This site on a DUF2642 domain-containing protein from Anaerobacillus posed a problem of mixed chemistry. Its strands displayed leucine, valine and tyrosine side chains, which are favorable to bury. Beside them ran a stretch of asparagine, serine and threonine, whose polar groups need new hydrogen bonds once water is pushed aside.

The target sequence: MNPLKKLKENSTSVSLELKIPYRGLTSVYGTILDIDEEKHSLLFYTVDFHVVEHFNLKDIDHITAGNQILSFIFVKD

The starting binder, an antibody Fv: VH: QVKLVQSGAEVKKPGASVKVSCKASGYTFTDYIYAWVRQAPGQGLEWIGEIDPANGKTNYAQKFQGRATMTADTSTSTVYMELSSLRSEDTAVYYCARSQKGIYKMGVWGQGTTVTVSS VL: DIQMTQSPSSLSASVGDRVTITCQASQDIRKFLNWYQQKPGKAPKLLIYYTYILHSGVPSRFSGSGSGTDYTFTISSLQPEDIATYYCQQSDDPPLTFGGGTKVEIK

The predicted pose of the binder on its target:
């Protein structure tokens, strides 16, 4: 079961905890719109900026949903 | 199972008010926002407004500002839409829909509530 | 408010035909556009969000494209079960206005 697919399907609001800051933030809140398994990236709506952005999975340390930390299982070394 | 169940049909006279309920089940109620959309007979879809039950914040189309009131009860996972000063032009099917801030995709809809306003 | 002009208002096509519906927004909506299908007596059903992303369970014959103010919805090969009215909706800025709808029939 792919936990990223569940987050997309449910439009769950999450925070991406980033390895490299995005526009000055290391934690970006929003929703996953689409998952590109070939490119290993997320299409993500950012609440703070009201824009849609691509994030490479390799650049994401982990994802949090509410008070829970969700394991990140699709990142290449 | 994820669903939205609305209250039954209403018949009202001009000048009255109507309050329609929409009960959510199968998921965490406060993780989403809720939209109300109506459709008059033979007409298209018209967005009325939305409510975020986590904080009670509402947003109404200007046409309905002052007449529509949306509320949420987190203890029963239910949203309400009240429309006052009813006119015959308010005769429509009223839908609630689960939405999400940002792209506002409305992927889950209630069955609709018919409101008829006649003298 | 953002006005959505949807065309055509109705169309008739044969099974297997390619069907194209357009929506034009009164301002740039930055691809925040959704498409819905509605059959008589039923609630609308989400097909596509953010211009081109198919909602879960939606057949691949449905597609969307566009940018700025101009958006297109396509059924690559019309099927009998696709008889419905289709609506676009801008999702960039409330009020989240709908297009006027396109009734699709089989001739």
């Amino acid at each position: 079961m792919n936990p990223l697919k569940k987050l997309k399907e449910n439009s769950t609001s999450v925070s991406l905890e980033l390895k490299i800051p995005y526009r000055g933030l290391t934690s970006v809140y929003g929703t996953i719109l689409d998952i590109d398994e070939e490119k290993h990236s997320l299409l993500f709506y950012t609440v703070d900026f009201h824009v849609v952005e691509h994030f490479n999975l390799k650049d994401i340390d982990h994802i949090t949903a509410g008070n829970q930390i969700l394991s990140f299982i699709f990142v290449k070394d | 199972q994820v669903k939205l169940v609305q209250s039954g049909a209403e018949v009202k006279k001009p000048g009255a008010s109507v309050k329609v309920s929409c009960k959510a089940s199968g998921y965490t109620f406060t993780d989403y926002i809720y939209a109300w959309v109506r459709q008059a007979p033979g007409q298209g879809l018209e967005w009325i407004g939305e409510i975020d039950p986590a904080n009670g914040k509402t947003n109404y189309a200007q046409k309905f500002q002052g007449r529509a009131t949306m509320t949420a009860d987190t203890s029963t996972s239910t949203v309400y839409m009240e429309l006052s000063s009813l006119r015959s032009e308010d005769t429509a099917v009223y839908y609630c829909a689960r939405s999400q801030k940002g792209i506002y995709k409305m992927g889950v809809w209630g069955q609709g509530t018919t409101v008829t306003v006649s003298s | 408010d953002i006005q959505m002009t949807q065309s055509p208002s109705s169309l008739s096509a044969s099974v297997g035909d390619r069907v194209t519906i357009t929506c034009q927004a009164s301002q740039d909506i930055r691809k925040f556009l959704n498409w819905y299908q509605q059959k008589p007596g039923k609630a609308p059903k989400l097909l596509i969000y953010y211009t081109y992303i198919l909602h879960s369970g939606v057949p691949s014959r449905f597609s969307g494209s566009g940018s700025g103010t101009d958006y297109t919805f396509t059924i690559s090969s019309l099927q009998p079960e696709d008889i419905a009215t289709y609506y676009c909706q801008q999702s960039d800025d409330p009020p989240l206005t709908f297009g006027g709808g396109t009734k699709v029939e089989i001739k």

All structures and binding outcomes here were computed, not measured. Binder residues carry H: or L: for the heavy or light chain, target residues have no prefix, and numbering runs sequentially along each chain. Each design was built on the best one so far, called the reference, and compared with it.

## Design 1

The substitution H:Gln100→Met changed a CDR-H3 residue that lay against Ser11. The prediction was that binding would probably be untouched, so the starting binder remained the reference. Methionine kept Ser11 and reached Thr31, while H:Ile103 met Tyr45, but the extra contact brought no evident benefit.

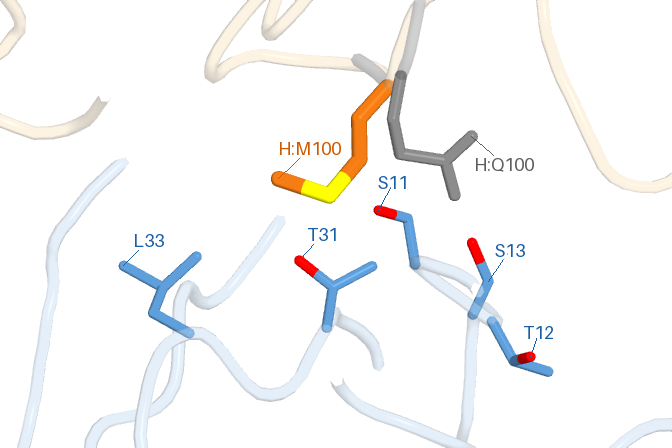
H:Gln100→Met near Ser11 and Thr31, with the old side chain gray, the new one orange and target residues blue. Dashes in these pictures mark polar contacts in a single prediction; some don't hold up in repeat predictions, and the text doesn't count them.

## Design 2

H:Ser99→Ala + H:Tyr104→Ile + H:Lys105→Leu also altered CDR-H3. Of the old residues, only the lysine had a steady contact, a hydrogen bond to Ser11. Together they pushed predicted binding sharply upward, and all three were carried forward.

Leucine only grazed Ser11, the alanine and isoleucine found no lasting partner, and the H:Gly102 backbone gained a hydrogen bond to Tyr45. The loop may have settled better, though no single substitution could be credited.

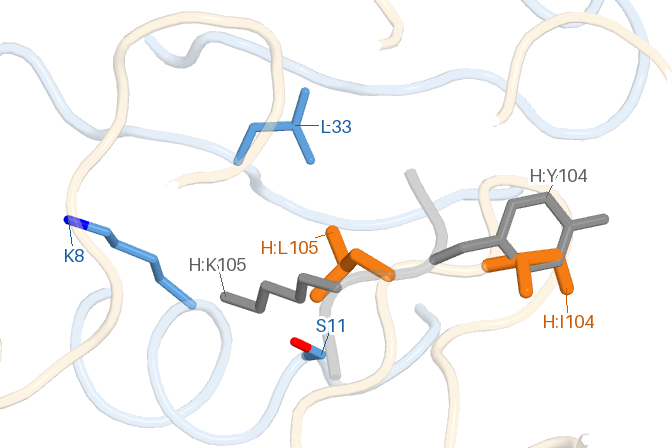
H:Lys105→Leu + H:Tyr104→Ile with Lys8, Ser11 and Leu33.

## Design 3

H:Lys101→His + L:Tyr50→Trp replaced a lysine resting on Tyr29 and a tyrosine covering Leu33, Leu43 and Val52. The model suggested higher affinity than before, and this became the reference.

Histidine stayed against Tyr29 and added a hydrogen bond to it, while tryptophan kept Leu33 and Val52. H:Tyr32 gained a hydrogen bond and packing with Thr12, and H:Gly102 lost its bond to Tyr45. A polar ring plausibly suited Tyr29, but this design could not separate the two substitutions.

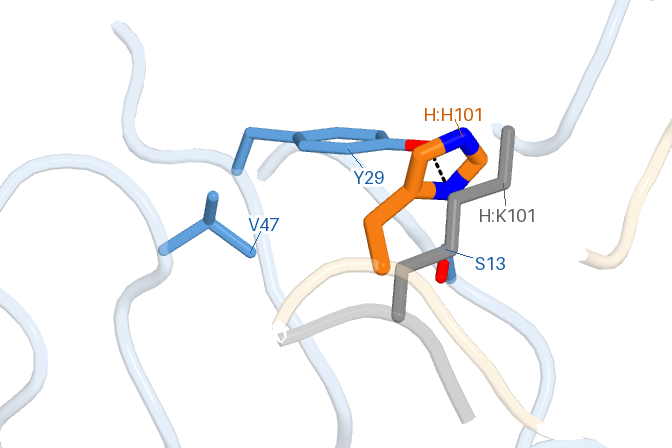
H:Lys101→His beside Ser13, Tyr29 and Val47.

## Design 4

Next came H:Asp31→Asn + L:Arg30→Gln + L:Tyr49→Arg. The aspartate had no steady partner, the arginine hydrogen-bonded to the His50 backbone, and the tyrosine lay on Leu33 and bonded to its backbone. In the model, the variant seemed to bind far less strongly than the reference. No reliable pose emerged, so the loss of those backbone bonds was only a possible cause.

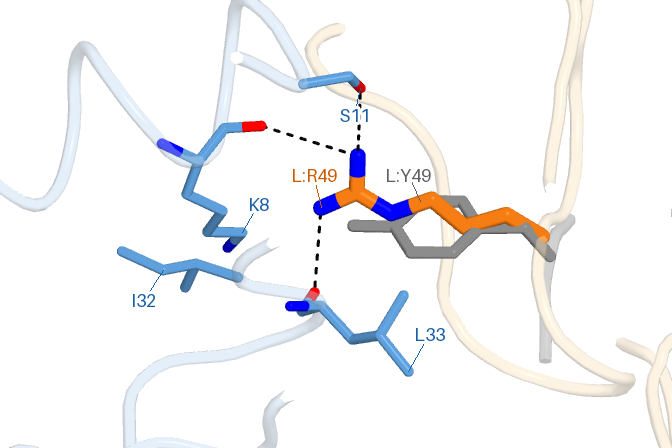
L:Tyr49→Arg with Lys8, Ser11, Ile32 and Leu33.

## Design 5

In H:Tyr32→Phe + H:Gly102→Leu + L:Ser56→Asp, the old tyrosine had hydrogen-bonded to Thr12 and the Asn10 backbone. The glycine had brushed Tyr45 and His50, and the serine Glu9. With these substitutions, computed binding went steeply down. The binder could not be placed with confidence; removing the hydroxyl and crowding the glycine position were both plausible causes.

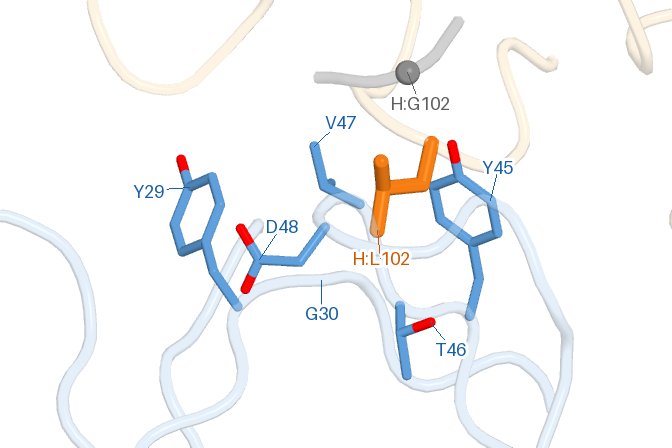
H:Gly102→Leu laid onto the earlier design's pose, near Tyr29, Tyr45 and Val47.

## Design 6

H:Gln100→His + L:Ser56→Arg changed the glutamine on Ser11 and the serine at the edge of Glu9. The predicted verdict was much weaker binding. Histidine hydrogen-bonded to Thr31 and arginine leaned on Glu9, but H:Tyr32 lost hold of Thr12. The new contacts may have come at the expense of a more valuable one.

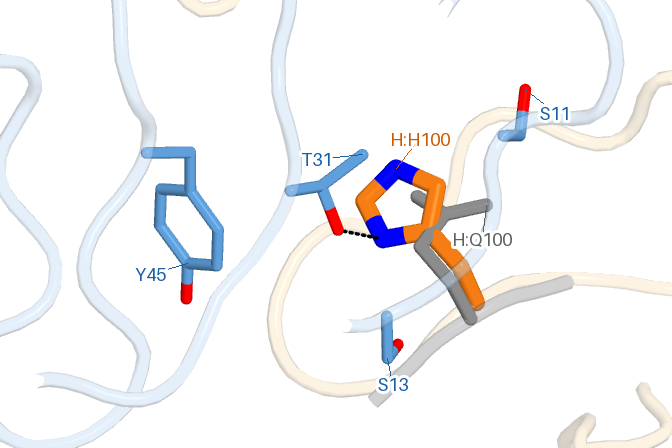
H:Gln100→His among Ser11, Ser13, Thr31 and Tyr45.

## Design 7

This design combined H:Tyr32→Leu + H:Ile104→Val + L:Tyr52→Phe. In the reference, H:Tyr32 bonded to Asn10 and Thr12, H:Ile104 now lay against Thr31, Leu33 and Tyr45, and L:Tyr52 skimmed Leu43. Binding was expected to be badly compromised. There was no trustworthy pose to inspect, though leucine could not have supplied the hydrogen bonds of a tyrosine side chain.

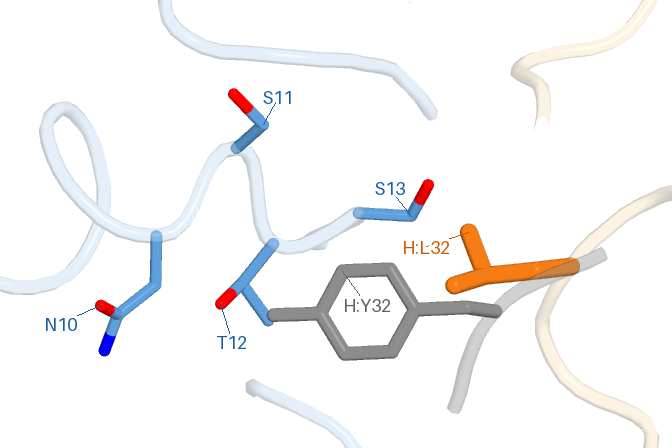
H:Tyr32→Leu beside Asn10, Ser11, Thr12 and Ser13.

## Design 8

H:Gln100→Pro replaced only the glutamine resting on Ser11. It pushed modelled binding upward and joined the reference. Proline touched both Ser11 and Thr31, and the neighboring H:His101 backbone gained a hydrogen bond to Ser13. Methionine had reached the same pair without benefit, so proline probably helped by restricting the backbone to a useful shape.

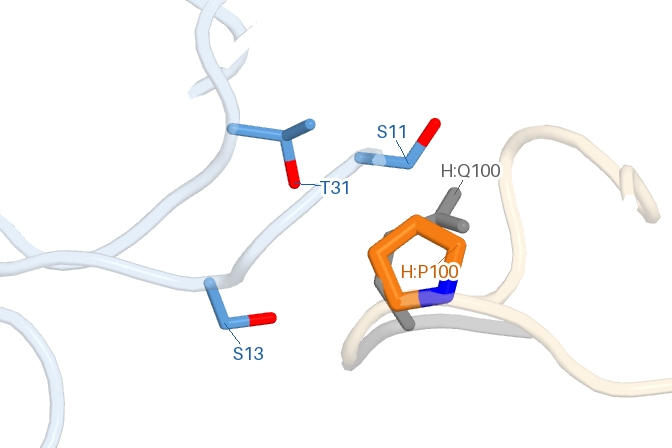
H:Gln100→Pro with Ser11, Ser13 and Thr31.

## Design 9

H:Arg98→Asn + L:Arg30→Tyr exchanged two arginines that hydrogen-bonded to the target backbone, at Asn10 and His50 respectively. The model put affinity far lower than before and found no dependable pose. Arginine's long reach may have mattered at either position.

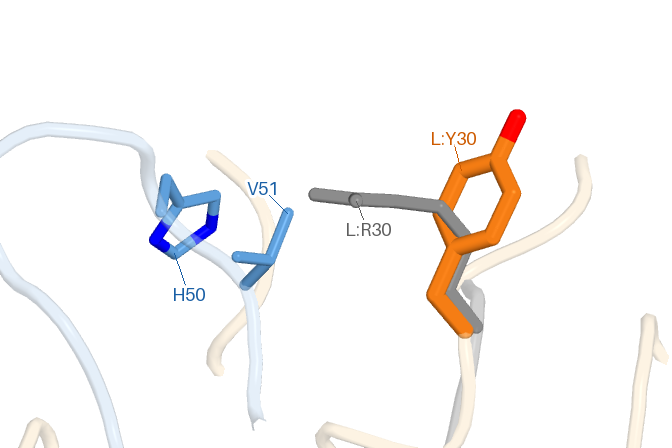
L:Arg30→Tyr laid onto the earlier design's pose, near His50 and Val51.

## Design 10

H:Tyr32→Leu + L:Ile53→Tyr altered the partner of Asn10 and Thr12 along with an isoleucine seated on Leu33 and Asp34. This variant was predicted to bind far less strongly than the reference. Leucine merely brushed the loop from Ser11 to Ser13, and the new tyrosine contacted Asp34 and Leu43 but not Leu33. Lost hydrogen bonds and poorer cover of Leu33 could both have contributed.

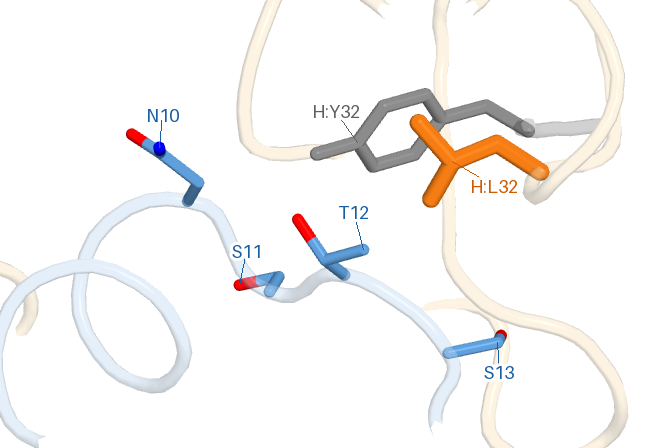
H:Tyr32→Leu and the stretch from Asn10 to Ser13.

## Design 11

H:Tyr32→Gln + H:His101→Ser + L:Trp50→Tyr changed that same tyrosine, the histidine bonded to Ser13 and Tyr29, and the tryptophan over Leu33 and Val52. With all three in place, predicted binding went down.

Serine preserved the histidine's contacts and L:Tyr50 added Leu43, but glutamine made only glancing contact from Asn10 to Ser13. Polarity alone apparently could not reproduce the bonds of H:Tyr32, although that substitution was not isolated.

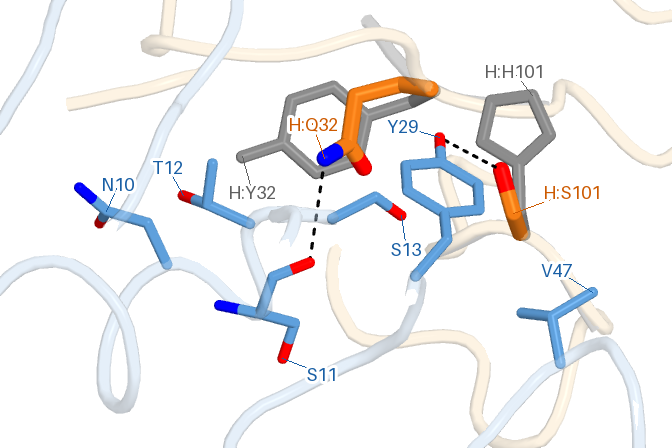
H:His101→Ser + H:Tyr32→Gln near Asn10, Thr12, Ser13 and Tyr29.

## Design 12

H:Ile104→Val + L:Ile53→Ala shortened two isoleucines, the first on Leu33 and Tyr45, the second on Leu33 and Asp34. The computed verdict was worse binding. Valine retained only Tyr45, and alanine scarcely reached Leu33. A new hydrogen bond from the L:Ser91 backbone to His50 seemingly did not repay the lost hydrophobic packing.

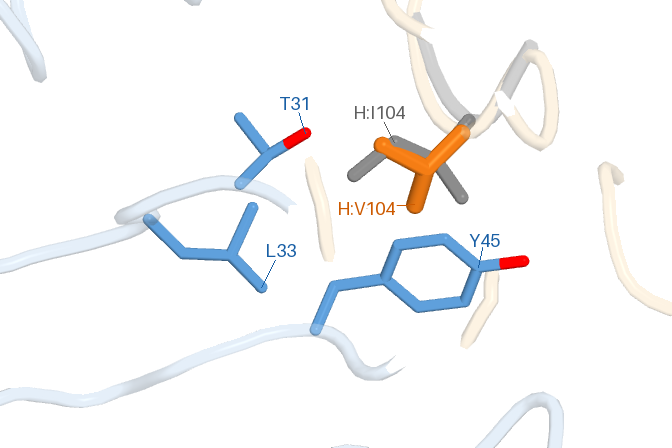
H:Ile104→Val with Thr31, Leu33 and Tyr45.

## Design 13

L:Ser91→Tyr enlarged a CDR-L3 residue that lightly touched His50. The prediction was that binding would be compromised. The tyrosine bonded to His50 through its backbone, while H:Ile104 shifted from Leu33 to Thr31. The ring may have disturbed nearby packing without earning a contact of its own.

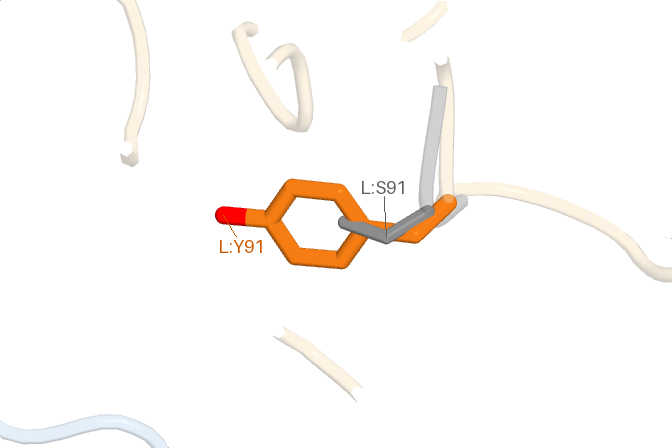
L:Ser91→Tyr, with no target residue close enough to be drawn.

## Design 14

H:Gly102→Pro replaced a glycine that just grazed Tyr45 and Val47. It pushed predicted binding downward. Proline settled against both, and L:Arg30 and L:Asp92 gained hydrogen bonds to His50. However, H:His101 lost its bond to Tyr29, and H:Ile104 traded Leu33 for Thr31. The loop probably needed glycine's small size or backbone freedom here.

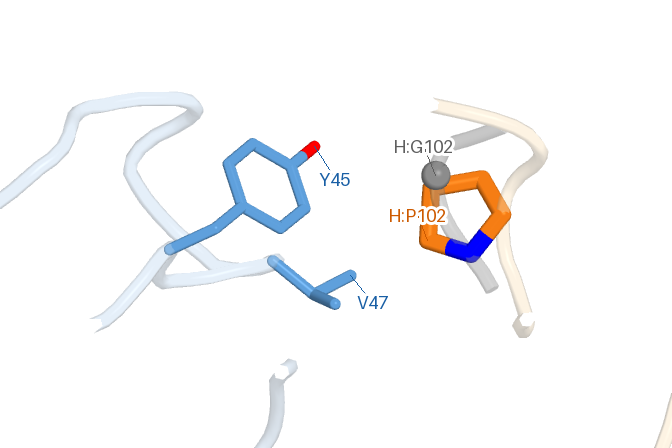
H:Gly102→Pro beside Tyr45 and Val47.

## Design 15

L:Trp50→Tyr restored the original residue where tryptophan covered Leu33 and Val52. The model left affinity about where it was, and the reference kept tryptophan. Tyrosine touched both residues plus Leu43, L:Asp92 gained a bond to His50, and H:Ile104 slipped off Leu33. Either ring seemed adequate, pointing to histidine as the likelier source of the gain in design 3.

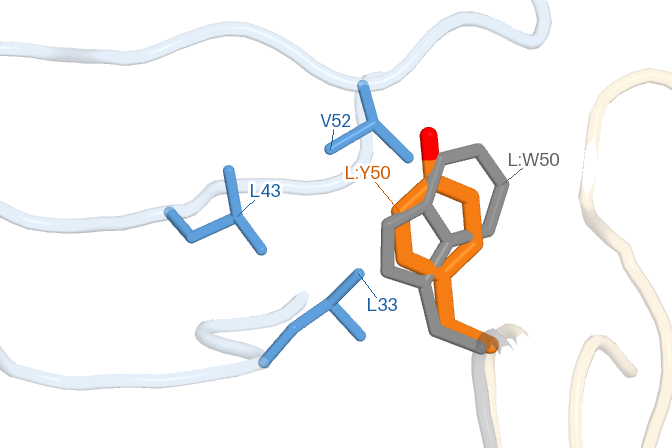
L:Trp50→Tyr with Leu33, Leu43 and Val52.

## Design 16

H:Pro100→Arg + H:Ile104→Val changed the proline on Ser11 and Thr31 and the isoleucine on Leu33 and Tyr45. As modelled, the variant bound far less strongly than the reference.

Arginine kept proline's contacts and hydrogen-bonded to Ser11 and the Lys8 backbone, but valine had no stable partner. H:Tyr32 also lost Thr12, and H:Arg98 lost Asn10, suggesting that the local gains came with a wider disturbance.

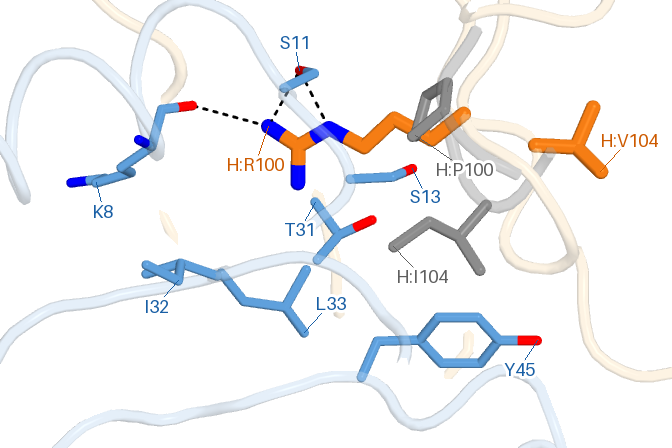
H:Pro100→Arg + H:Ile104→Val near Lys8, Ser11, Thr31, Leu33 and Tyr45.

## Design 17

H:Gly102→Leu, now on its own, replaced the glycine bordering Tyr45 and Val47. Computed binding went a long way down. Leucine pressed against Ser13, Tyr29, Gly30 and Val47, and H:Ile103 picked up Thr31, Leu33 and Tyr45. Yet the bonds from H:Tyr32 to Thr12 and H:Arg98 to Asn10 disappeared, so the added bulk probably displaced the heavy chain from the polar stretch.

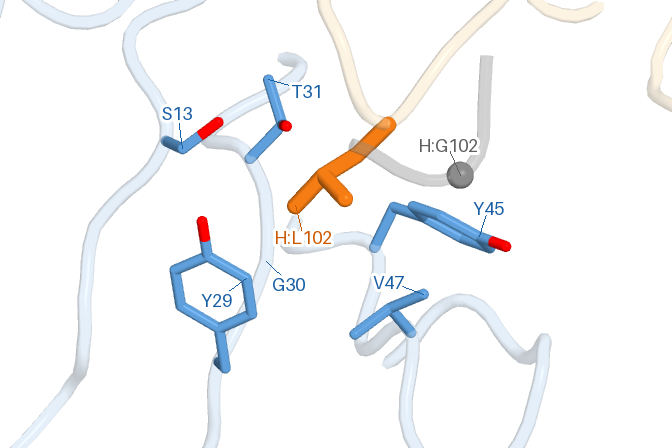
H:Gly102→Leu among Ser13, Tyr29, Gly30 and Val47.

## Design 18

H:His101→Lys + H:Gly102→Pro + L:Trp50→Tyr changed the histidine bonded to Ser13 and Tyr29, the glycine near Tyr45 and Val47, and the tryptophan on Leu33 and Val52. The model's verdict was weaker binding.

Lysine kept the backbone bond to Ser13 but lost Tyr29. Proline rested on Tyr45 and Val47, tyrosine added Leu43, and H:Ile104 again moved from Leu33 to Thr31. Judging by design 14, proline alone might have explained the decline.

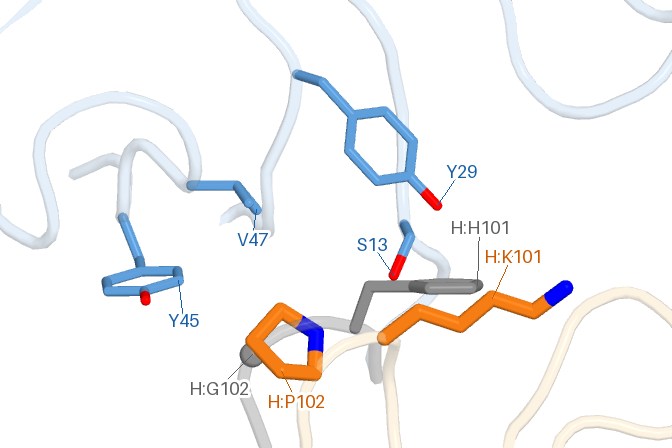
H:His101→Lys + H:Gly102→Pro with Ser13, Tyr29, Tyr45 and Val47.

## What the target wanted

The best binder was design 8, carrying H:Ser99→Ala + H:Gln100→Pro + H:Lys101→His + H:Tyr104→Ile + H:Lys105→Leu + L:Tyr50→Trp. It had a confidently modelled interface and was predicted to bind far better than the start.

Its sequence: VH: QVKLVQSGAEVKKPGASVKVSCKASGYTFTDYIYAWVRQAPGQGLEWIGEIDPANGKTNYAQKFQGRATMTADTSTSTVYMELSSLRSEDTAVYYCARAPHGIILMGVWGQGTTVTVSS VL: DIQMTQSPSSLSASVGDRVTITCQASQDIRKFLNWYQQKPGKAPKLLIYWTYILHSGVPSRFSGSGSGTDYTFTISSLQPEDIATYYCQQSDDPPLTFGGGTKVEIK

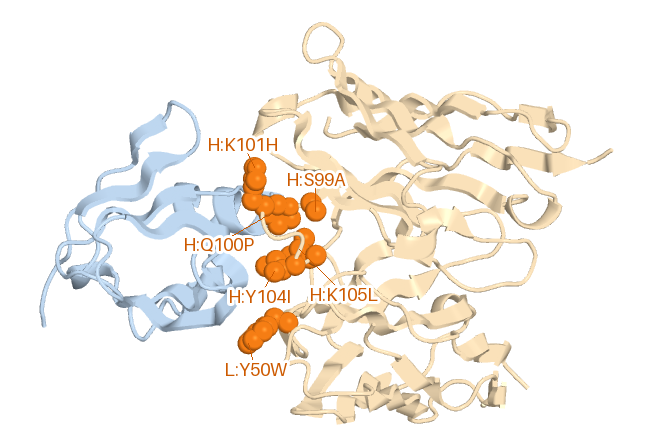
The whole final complex, with the target pale blue, the binder pale orange and side chains that differ from the start as orange spheres.

On the polar stretch, the predictions favored long hydrogen-bond donors: H:Tyr32 for Asn10 and Thr12, and H:Arg98 for Asn10. L:Arg30 and L:Tyr49 similarly held the target backbone at His50 and Leu33. Every design that replaced one of these fared worse, though always alongside other substitutions.

On the strands, they favored full-sized hydrophobic side chains, with H:Ile104 and L:Ile53 around Leu33 and either tryptophan or tyrosine at L:50. L:Phe32, never varied, covered Tyr45, His50 and Val52. In CDR-H3, the preferred run was a rigid proline at H:100, a hydrogen-bonding histidine facing Tyr29 at H:101, and glycine at H:102.

The predictions argued against leucine or proline at H:102, a bulky ring at L:91, and trimming both isoleucines around Leu33. They also warned against valuing new contacts for their own sake, since every design that gained some while losing the bond between H:Tyr32 and Thr12 was predicted to bind worse.